Side-chain preferences of a minibinder for a bacterial ABC transporter substrate-binding protein

One glutamate stands out on this target, a bacterial ABC transporter substrate-binding protein: four side chains from a single binder helix gather around it. The 89-residue minibinder also reaches neighboring target loops with its own loop and third helix. All structures and binding effects described here are computed, not measured in a laboratory.

Target sequence: MSKTLFASLLGACALTLPMLPAAANDVLAAAQAEGEYVSYGMSDDWVNLGTIFETIETKFGLKHTDTDMTSAEEITHLLAEKDAPVMDIADIGYDFLGRLLENDLAASYKNASWDSIPDQYKDPDGRWASSYWGAIAFLVNTDKVAVAPQTWNDLLKPEYKDQVCSRDPRVSTYATASVLAAAYANGGGEDNVQPGLDWFQQLRDSGNLREGVVLNVASVQKGECPISLVYDFDGFAKRDATGLPLDVIIPTDGTVGMLFAQYISAVAPHENAAKVAIDFLFSDEGQALLADGYAHPTRDIALSDEVKAKTLPASAYANVHFPSNLPAFSAAIKSIAEGWDKLAK

Starting binder: MSRQEEILASIRANFKRNVRKAAEEGMSLDTFEDFFIAAMAEAFRQMRREDGEPEGNYDDIEDVPEDEFVEMKKEILEEFRRYQEELEE

In silico complex, binder last:
Amino acid sequence: MSKTLFASLLGACALTLPMLPAAANDVLAAAQAEGEYVSYGMSDDWVNLGTIFETIETKFGLKHTDTDMTSAEEITHLLAEKDAPVMDIADIGYDFLGRLLENDLAASYKNASWDSIPDQYKDPDGRWASSYWGAIAFLVNTDKVAVAPQTWNDLLKPEYKDQVCSRDPRVSTYATASVLAAAYANGGGEDNVQPGLDWFQQLRDSGNLREGVVLNVASVQKGECPISLVYDFDGFAKRDATGLPLDVIIPTDGTVGMLFAQYISAVAPHENAAKVAIDFLFSDEGQALLADGYAHPTRDIALSDEVKAKTLPASAYANVHFPSNLPAFSAAIKSIAEGWDKLAK
Amino acid sequence: MSRQEEILASIRANFKRNVRKAAEEGMSLDTFEDFFIAAMAEAFRQMRREDGEPEGNYDDIEDVPEDEFVEMKKEILEEFRRYQEELEE
Repeated sequence: MSKTLFASLLGACALTLPMLPAAANDVLAAAQAEGEYVSYGMSDDWVNLGTIFETIETKFGLKHTDTDMTSAEEITHLLAEKDAPVMDIADIGYDFLGRLLENDLAASYKNASWDSIPDQYKDPDGRWASSYWGAIAFLVNTDKVAVAPQTWNDLLKPEYKDQVCSRDPRVSTYATASVLAAAYANGGGEDNVQPGLDWFQQLRDSGNLREGVVLNVASVQKGECPISLVYDFDGFAKRDATGLPLDVIIPTDGTVGMLFAQYISAVAPHENAAKVAIDFLFSDEGQALLADGYAHPTRDIALSDEVKAKTLPASAYANVHFPSNLPAFSAAIKSIAEGWDKLAK
Repeated sequence: MSRQEEILASIRANFKRNVRKAAEEGMSLDTFEDFFIAAMAEAFRQMRREDGEPEGNYDDIEDVPEDEFVEMKKEILEEFRRYQEELEE
């Protein structure tokens, strides 16, 4: 199985570019000789990544392809492709970073903006860094919901009968994060997820919970979920894509900030192009483009007036809980799945 | 049987054929789970492409029957865990 589990192929290219400082010229010139980079899990319509990749091509002449993948798929493809590597860079959920590191799948690279990334958002050894995060939020259709909920406890009120959509947290990462968020709101956290599980049991018992509805543009346009649990940036994106009267509400009693991390493959076939792409993603311009996609950049950059007009002020995010560390977050995720198995239907 | 049920049955059969070998080759439970989740995600994404549907959520498996997915995952991981225990004896 180990031999048949891992197998694949290689490639190369060349070009010329303007002069930069000696070290930067060497990397940029090598990247342009490589001519391209390949990503996993970085689709064009996710957090404005399509604009980022187009800008990289315009500025540096690097062609890009992406294969859409979940975080689990990234791990398995990297393991299978070790001897014939394909991928250069990827986006992965925080909860998979432990497996990424345990299997030595990421290169060490401290990008050009490294010192300006707060410590909580990066690996001290440079094997990953998060360029953006999103908060678990309520997406509310104001045509269907007379009084928008402001807290997790509000969702338990009888006025929200059959109106609150979530997926099973054993299937969906945002649903898992929602259980943790509800735990923080109810006196728990990473060390004690039971208050979040109890809260969801109450939501189910009240008849307010509608399970199994996937949040995408089609389901939103059909109006299937008056209230959805979402990442805030995805809620804003759905508002824009549908034109519906959707409000994004950050629960004031607490929520979770989910980190999305980027890394370079330990065996990247286009390692210099990968570095150029990662440096751009963390640059002032790349961070601003992520904010145009409603993500929260991890570097302190000025937001445009347009983004400010379409999103929430910083004060709305006063009670966001980030992962403490990889082992603590992983243990919380496992505890949620185990506890969910025990809930009454 | 629905297409979703056929996909689940195919994946179940494949994993049952390979669970012992994966344990014997020293795969961790977490890595084995990642392969199971990946197989499900790939199959349901392929079904969406064949039907002309948009690809789906990047971190979630769209269109999967959730109860059946969870029950099958529990069955397969428990079988893997049992083989790990046998090898330790």

Each trial mutates the incumbent, the best design so far, and is compared with it. Mutated residues always belong to the binder.

Trial 1 combines F35L, A38G and D60L. F35 rests on target T76 and L79, A38 on target E73 and T76, and D60 pairs with target R167 and hydrogen-bonds to S172 and T173. Put simply, the mutations are predicted to make the binder stick less tightly. L35 keeps its partners, but G38 only grazes the target and L60 exchanges its polar bonds for contact with target T70. Either loss could be responsible.

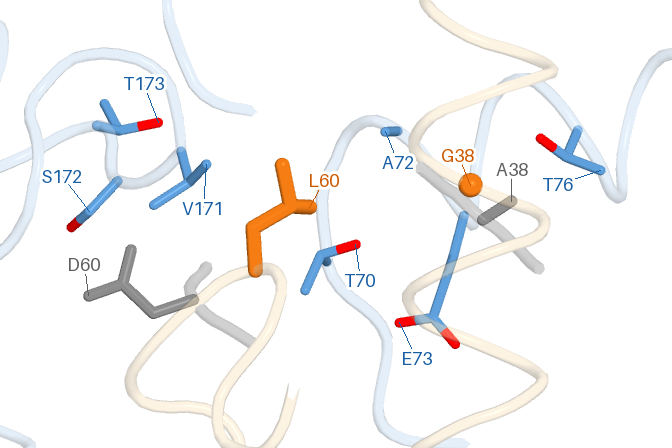
D60L and A38G near target T70, E73, T76 and S172, with old side chains gray, new ones orange and target residues blue. Dashes in these pictures mark polar contacts in a single prediction; the discussion ignores those that don't recur across predictions.

Trial 2 introduces T31G, E62S and E66Y. T31 brushes target L79 and N103, E62 lies against target V214, and E66 forms a salt bridge with target R167 and a hydrogen bond to the D168 backbone. With these mutations, the binder is expected to bind far less tightly. No reliable bound structure emerges. Losing the E66 charge is a plausible cause, though it is not isolated.

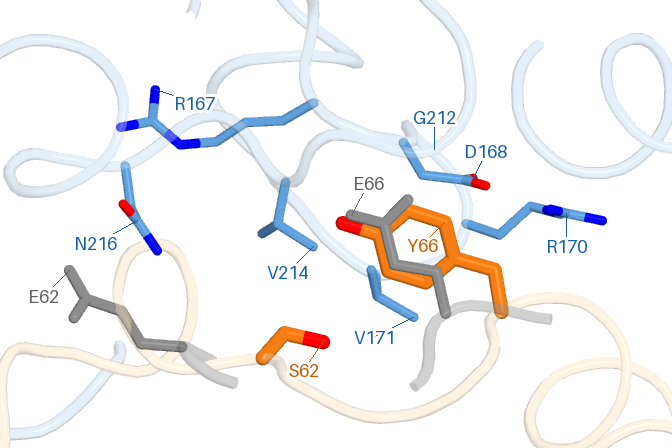
E66Y and E62S beside target R167, D168, V171 and V214.

Trial 3 pairs E25W, at a position without lasting target contact, with A38M, where alanine meets target E73 and T76. The pair appears strongly detrimental to predicted binding. The model cannot place the binder with confidence, perhaps because methionine overfills the space between the two helices.

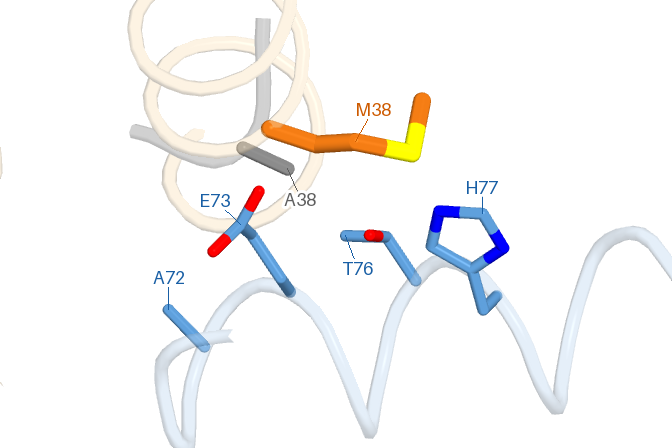
A38M facing target A72, E73, T76 and H77.

Trial 4 tests E42K and V70L. E42 lies against the like-charged target E73 and hydrogen-bonds to H77, while V70 touches target R170. Relative to the incumbent, the mutations lower predicted affinity. K42 forms no salt bridge with target E73 and loses the H77 bond, while L70 adds contact with target V171. Reversing a charge evidently does not guarantee a new ion pair.

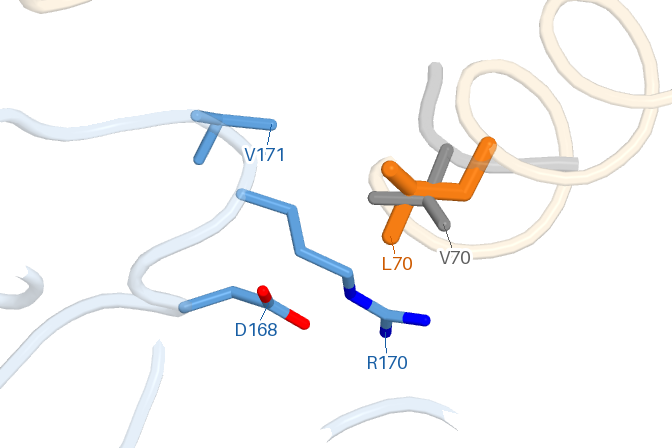
V70L beside target D168, R170 and V171.

Trial 5 makes T31D, at the fringe of target L79 and N103, and E62K, against target V214. The combination is computed to be unfavorable for binding. D31 gains a salt bridge to target R99, but binder D34 loses its packing there, and K62 leaves target V214. The new bridge may not repay those losses.

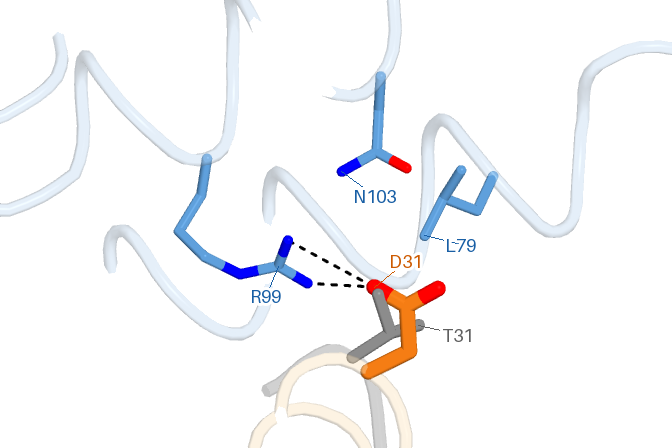
T31D near target L79, R99 and N103.

Trial 6 joins D34H with A38G. D34 touches target A72 and pairs with R99, and A38 sits on target E73 and T76. These mutations are predicted to loosen the binder's hold greatly. H34 spreads across target A72, I75, F96 and R99 without a salt bridge, G38 again makes little contact, and binder D30 loses its bridge to target K334. The bulkier ring may disturb how the helix sits.

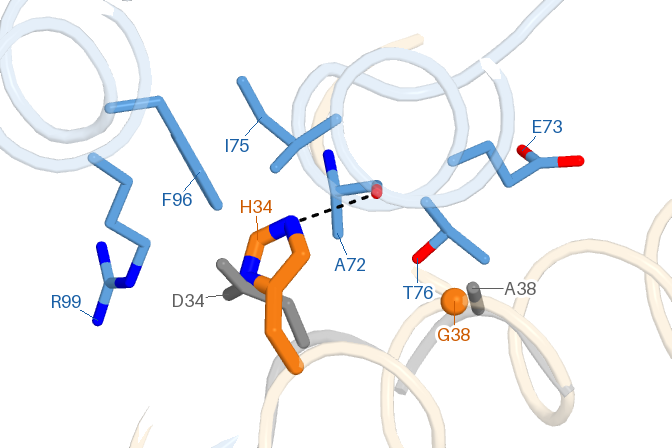
D34H and A38G opposite target A72, E73, T76, F96 and R99.

Trial 7 changes the first helix with A9E and K21A, where neither original residue steadily touches the target. With them, the binder is expected to bind more tightly, and it becomes the incumbent. The new residues also lack steady contacts, while binder Y58 shifts from target S43 and D45 toward M69. The contacts do not explain the gain.

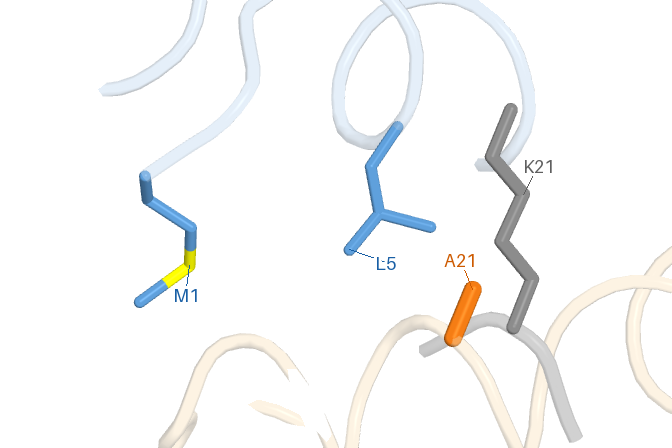
K21A, drawn with target M1 and L5.

Trial 8 combines S28N and V70I. S28 hydrogen-bonds to target E102, and V70 leans on target R170. The mutations appear detrimental to modelled binding. N28 loses the hydrogen bond, and I70, like leucine earlier, extends to target V171. The lost bond or the added bulk could account for the decline.

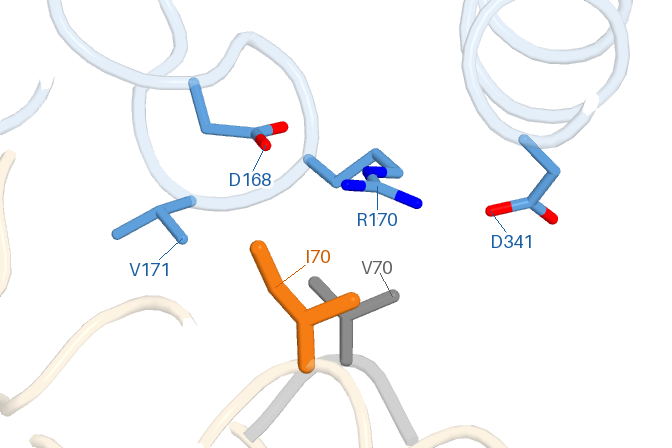
V70I near target R170, V171 and D341.

Trial 9 tests E42D and R45A. Both original residues meet target E73, R45 through a salt bridge, and E42 also bonds to target H77. Against the incumbent, predicted affinity falls sharply. D42 stays near target E73 but loses H77, and A45 makes no lasting contact. Two acids probably now face each other without a compensating positive charge.

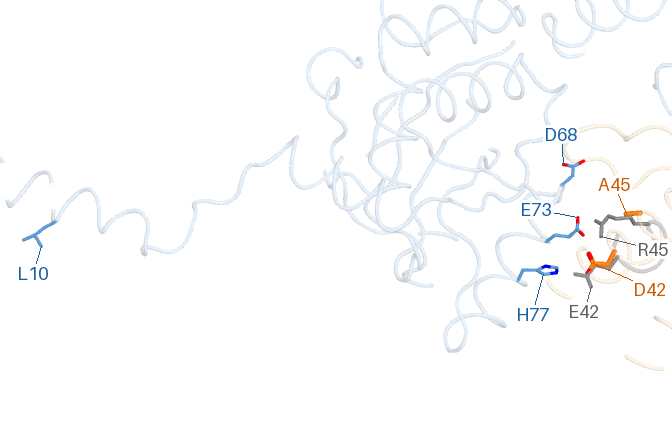
E42D and R45A near target D68, E73 and H77.

Trial 10 introduces T31I and I37L. In the incumbent, T31 hydrogen-bonds to target E102 and N103, and I37 touches target A72. The pair is favorable for predicted binding and is carried forward. I31 settles against target L79 and R99, while L37 retains the A72 contact. Nonpolar packing may suit position 31, given the earlier glycine and aspartate variants, although L37 could share the credit.

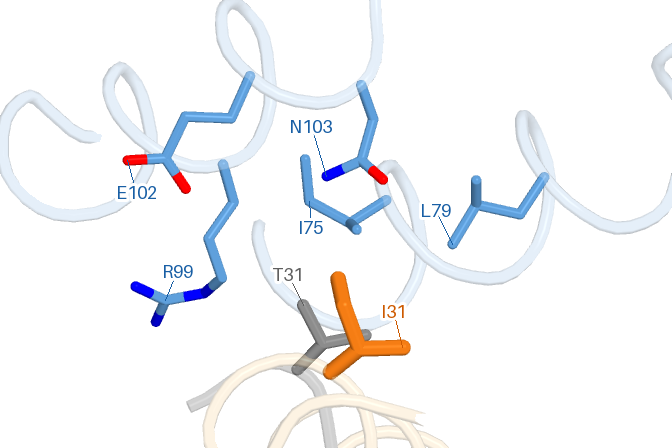
T31I among target L79, R99, E102 and N103.

Trial 11 makes A38L, E66L and D67A. A38 contacts target E73 and T76, E66 pairs with target R167, and D67 pairs with target K345 while lying near D168. In short, the binder is predicted to stick much less tightly. No dependable complex is modelled. Crowding at position 38 and loss of the acid at 66 each echo an earlier trial, and both may contribute.

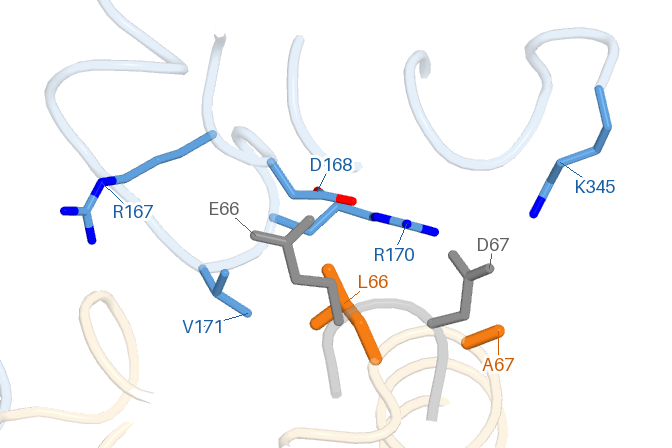
E66L and D67A near target R167, D168 and K345.

Trial 12 combines N14E, D34S and G56I. N14 has no steady contact, D34 touches target A72 and F96 and pairs with R99, and G56 skims target D68. The binder is expected to bind about as tightly, so the incumbent stays. S34 hydrogen-bonds to target R99 and touches I75, while E14 and I56 add little. A small polar residue seems able to stand in for aspartate.

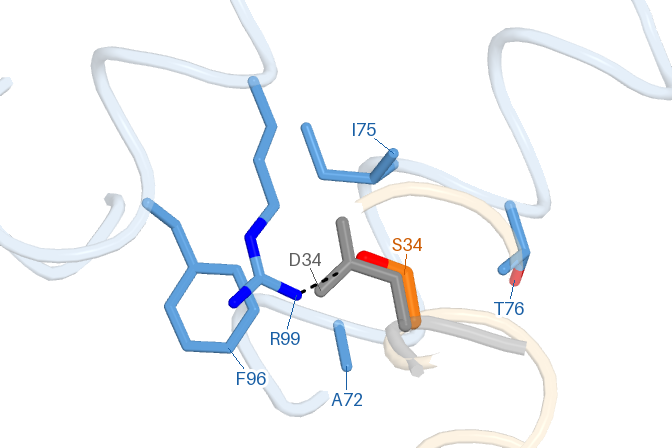
D34S beside target A72, I75, F96 and R99.

Trial 13 pairs Y58G with I61N. Y58 rests on target W46, and the backbone of I61 bonds to target R167. The mutations appear inconsequential for predicted binding and are not retained. G58 makes only faint contacts, whereas N61 keeps the backbone bond and adds target V171. The tyrosine ring may contribute little, and the bridge from binder D60 to target R167 also disappears without evident cost.

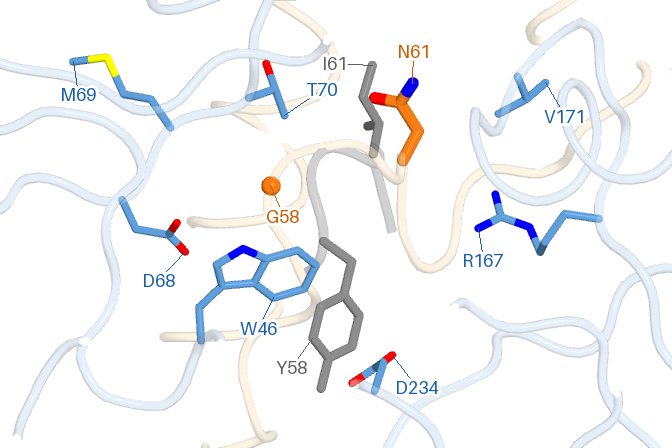
Y58G and I61N near target W46, D68, R167 and V171.

Trial 14 tests R45I and V70M, whose original residues pair with target E73 and touch target R170, respectively. With the incumbent as baseline, computed affinity drops steeply. I45 scarcely reaches target E73, while M70 keeps its contact with R170. As with R45A, the lost salt bridge is the likelier cause, though the methionine may add to it.

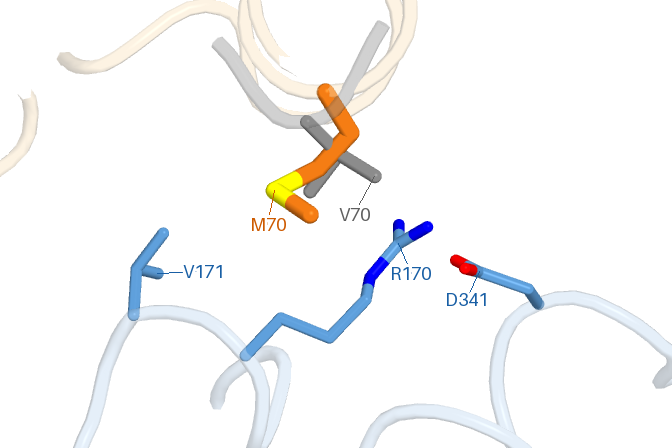
V70M beside target R170, V171 and D341.

Trial 15 introduces E6Q, E55K and Y58K. E6 has no stable contact, E55 grazes target D68, and Y58 lies on target W46. The set is predicted to be favorable for binding and becomes the incumbent. K58 still touches target W46, but also pairs with E74 and hydrogen-bonds to the backbones of G41, M69 and D91. Binder R45 gains a bridge to target D68, while Q6 and K55 make little or no contact. Lysine probably drives the gain, since its charged tip suits this oxygen-rich pocket.

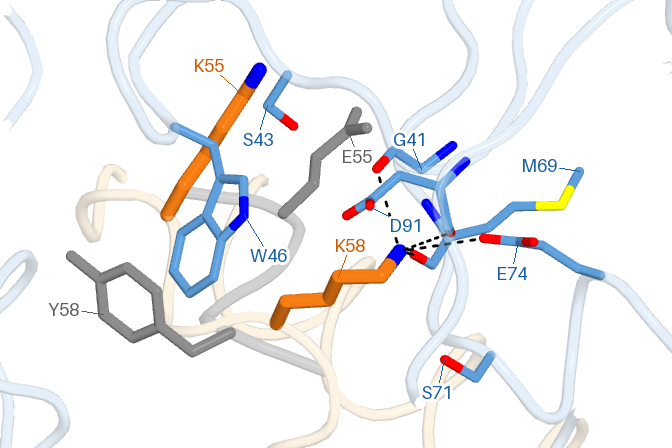
Y58K and E55K near target G41, W46, M69, E74 and D91.

The best design carries E6Q, A9E, K21A, T31I, I37L, E55K and Y58K. It is predicted to bind far better than the starting binder, with a confidently modelled interface.

Final binder: MSRQEQILESIRANFKRNVRAAAEEGMSLDIFEDFFLAAMAEAFRQMRREDGEPKGNKDDIEDVPEDEFVEMKKEILEEFRRYQEELEE

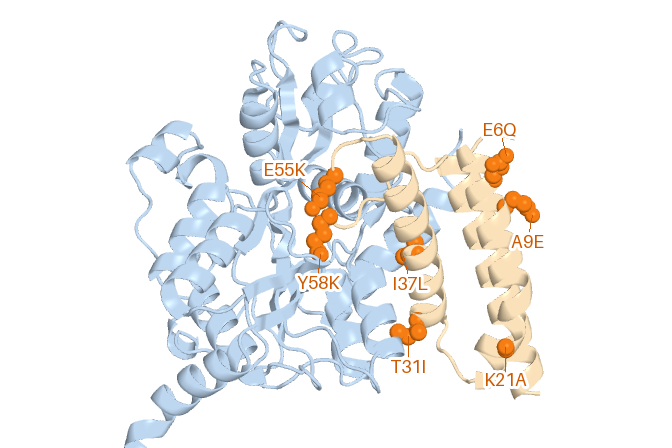
The whole final complex, with the target pale blue, the binder pale orange and side chains that differ from the start as orange spheres.

Because every trial bundles mutations, individual preferences remain inferences. Along the binder's second helix, the predictions favor isoleucine at 31 against target L79 and R99, a small polar or acidic residue at 34 for target R99, leucine at 37 on target A72, alanine at 38 against target E73 and T76, and arginine at 45 for target E73 and D68. Beyond that helix, they favor lysine at 58 toward target E74 and the nearby backbone oxygens, glutamate at 62 by target V214, glutamate at 66 for target R167, and valine at 70 on target R170. They argue against glycine or bulky residues at 38, histidine at 34, replacing the glutamate at 42, removing the charges at 45 or 66, and enlarging the side chain at 70.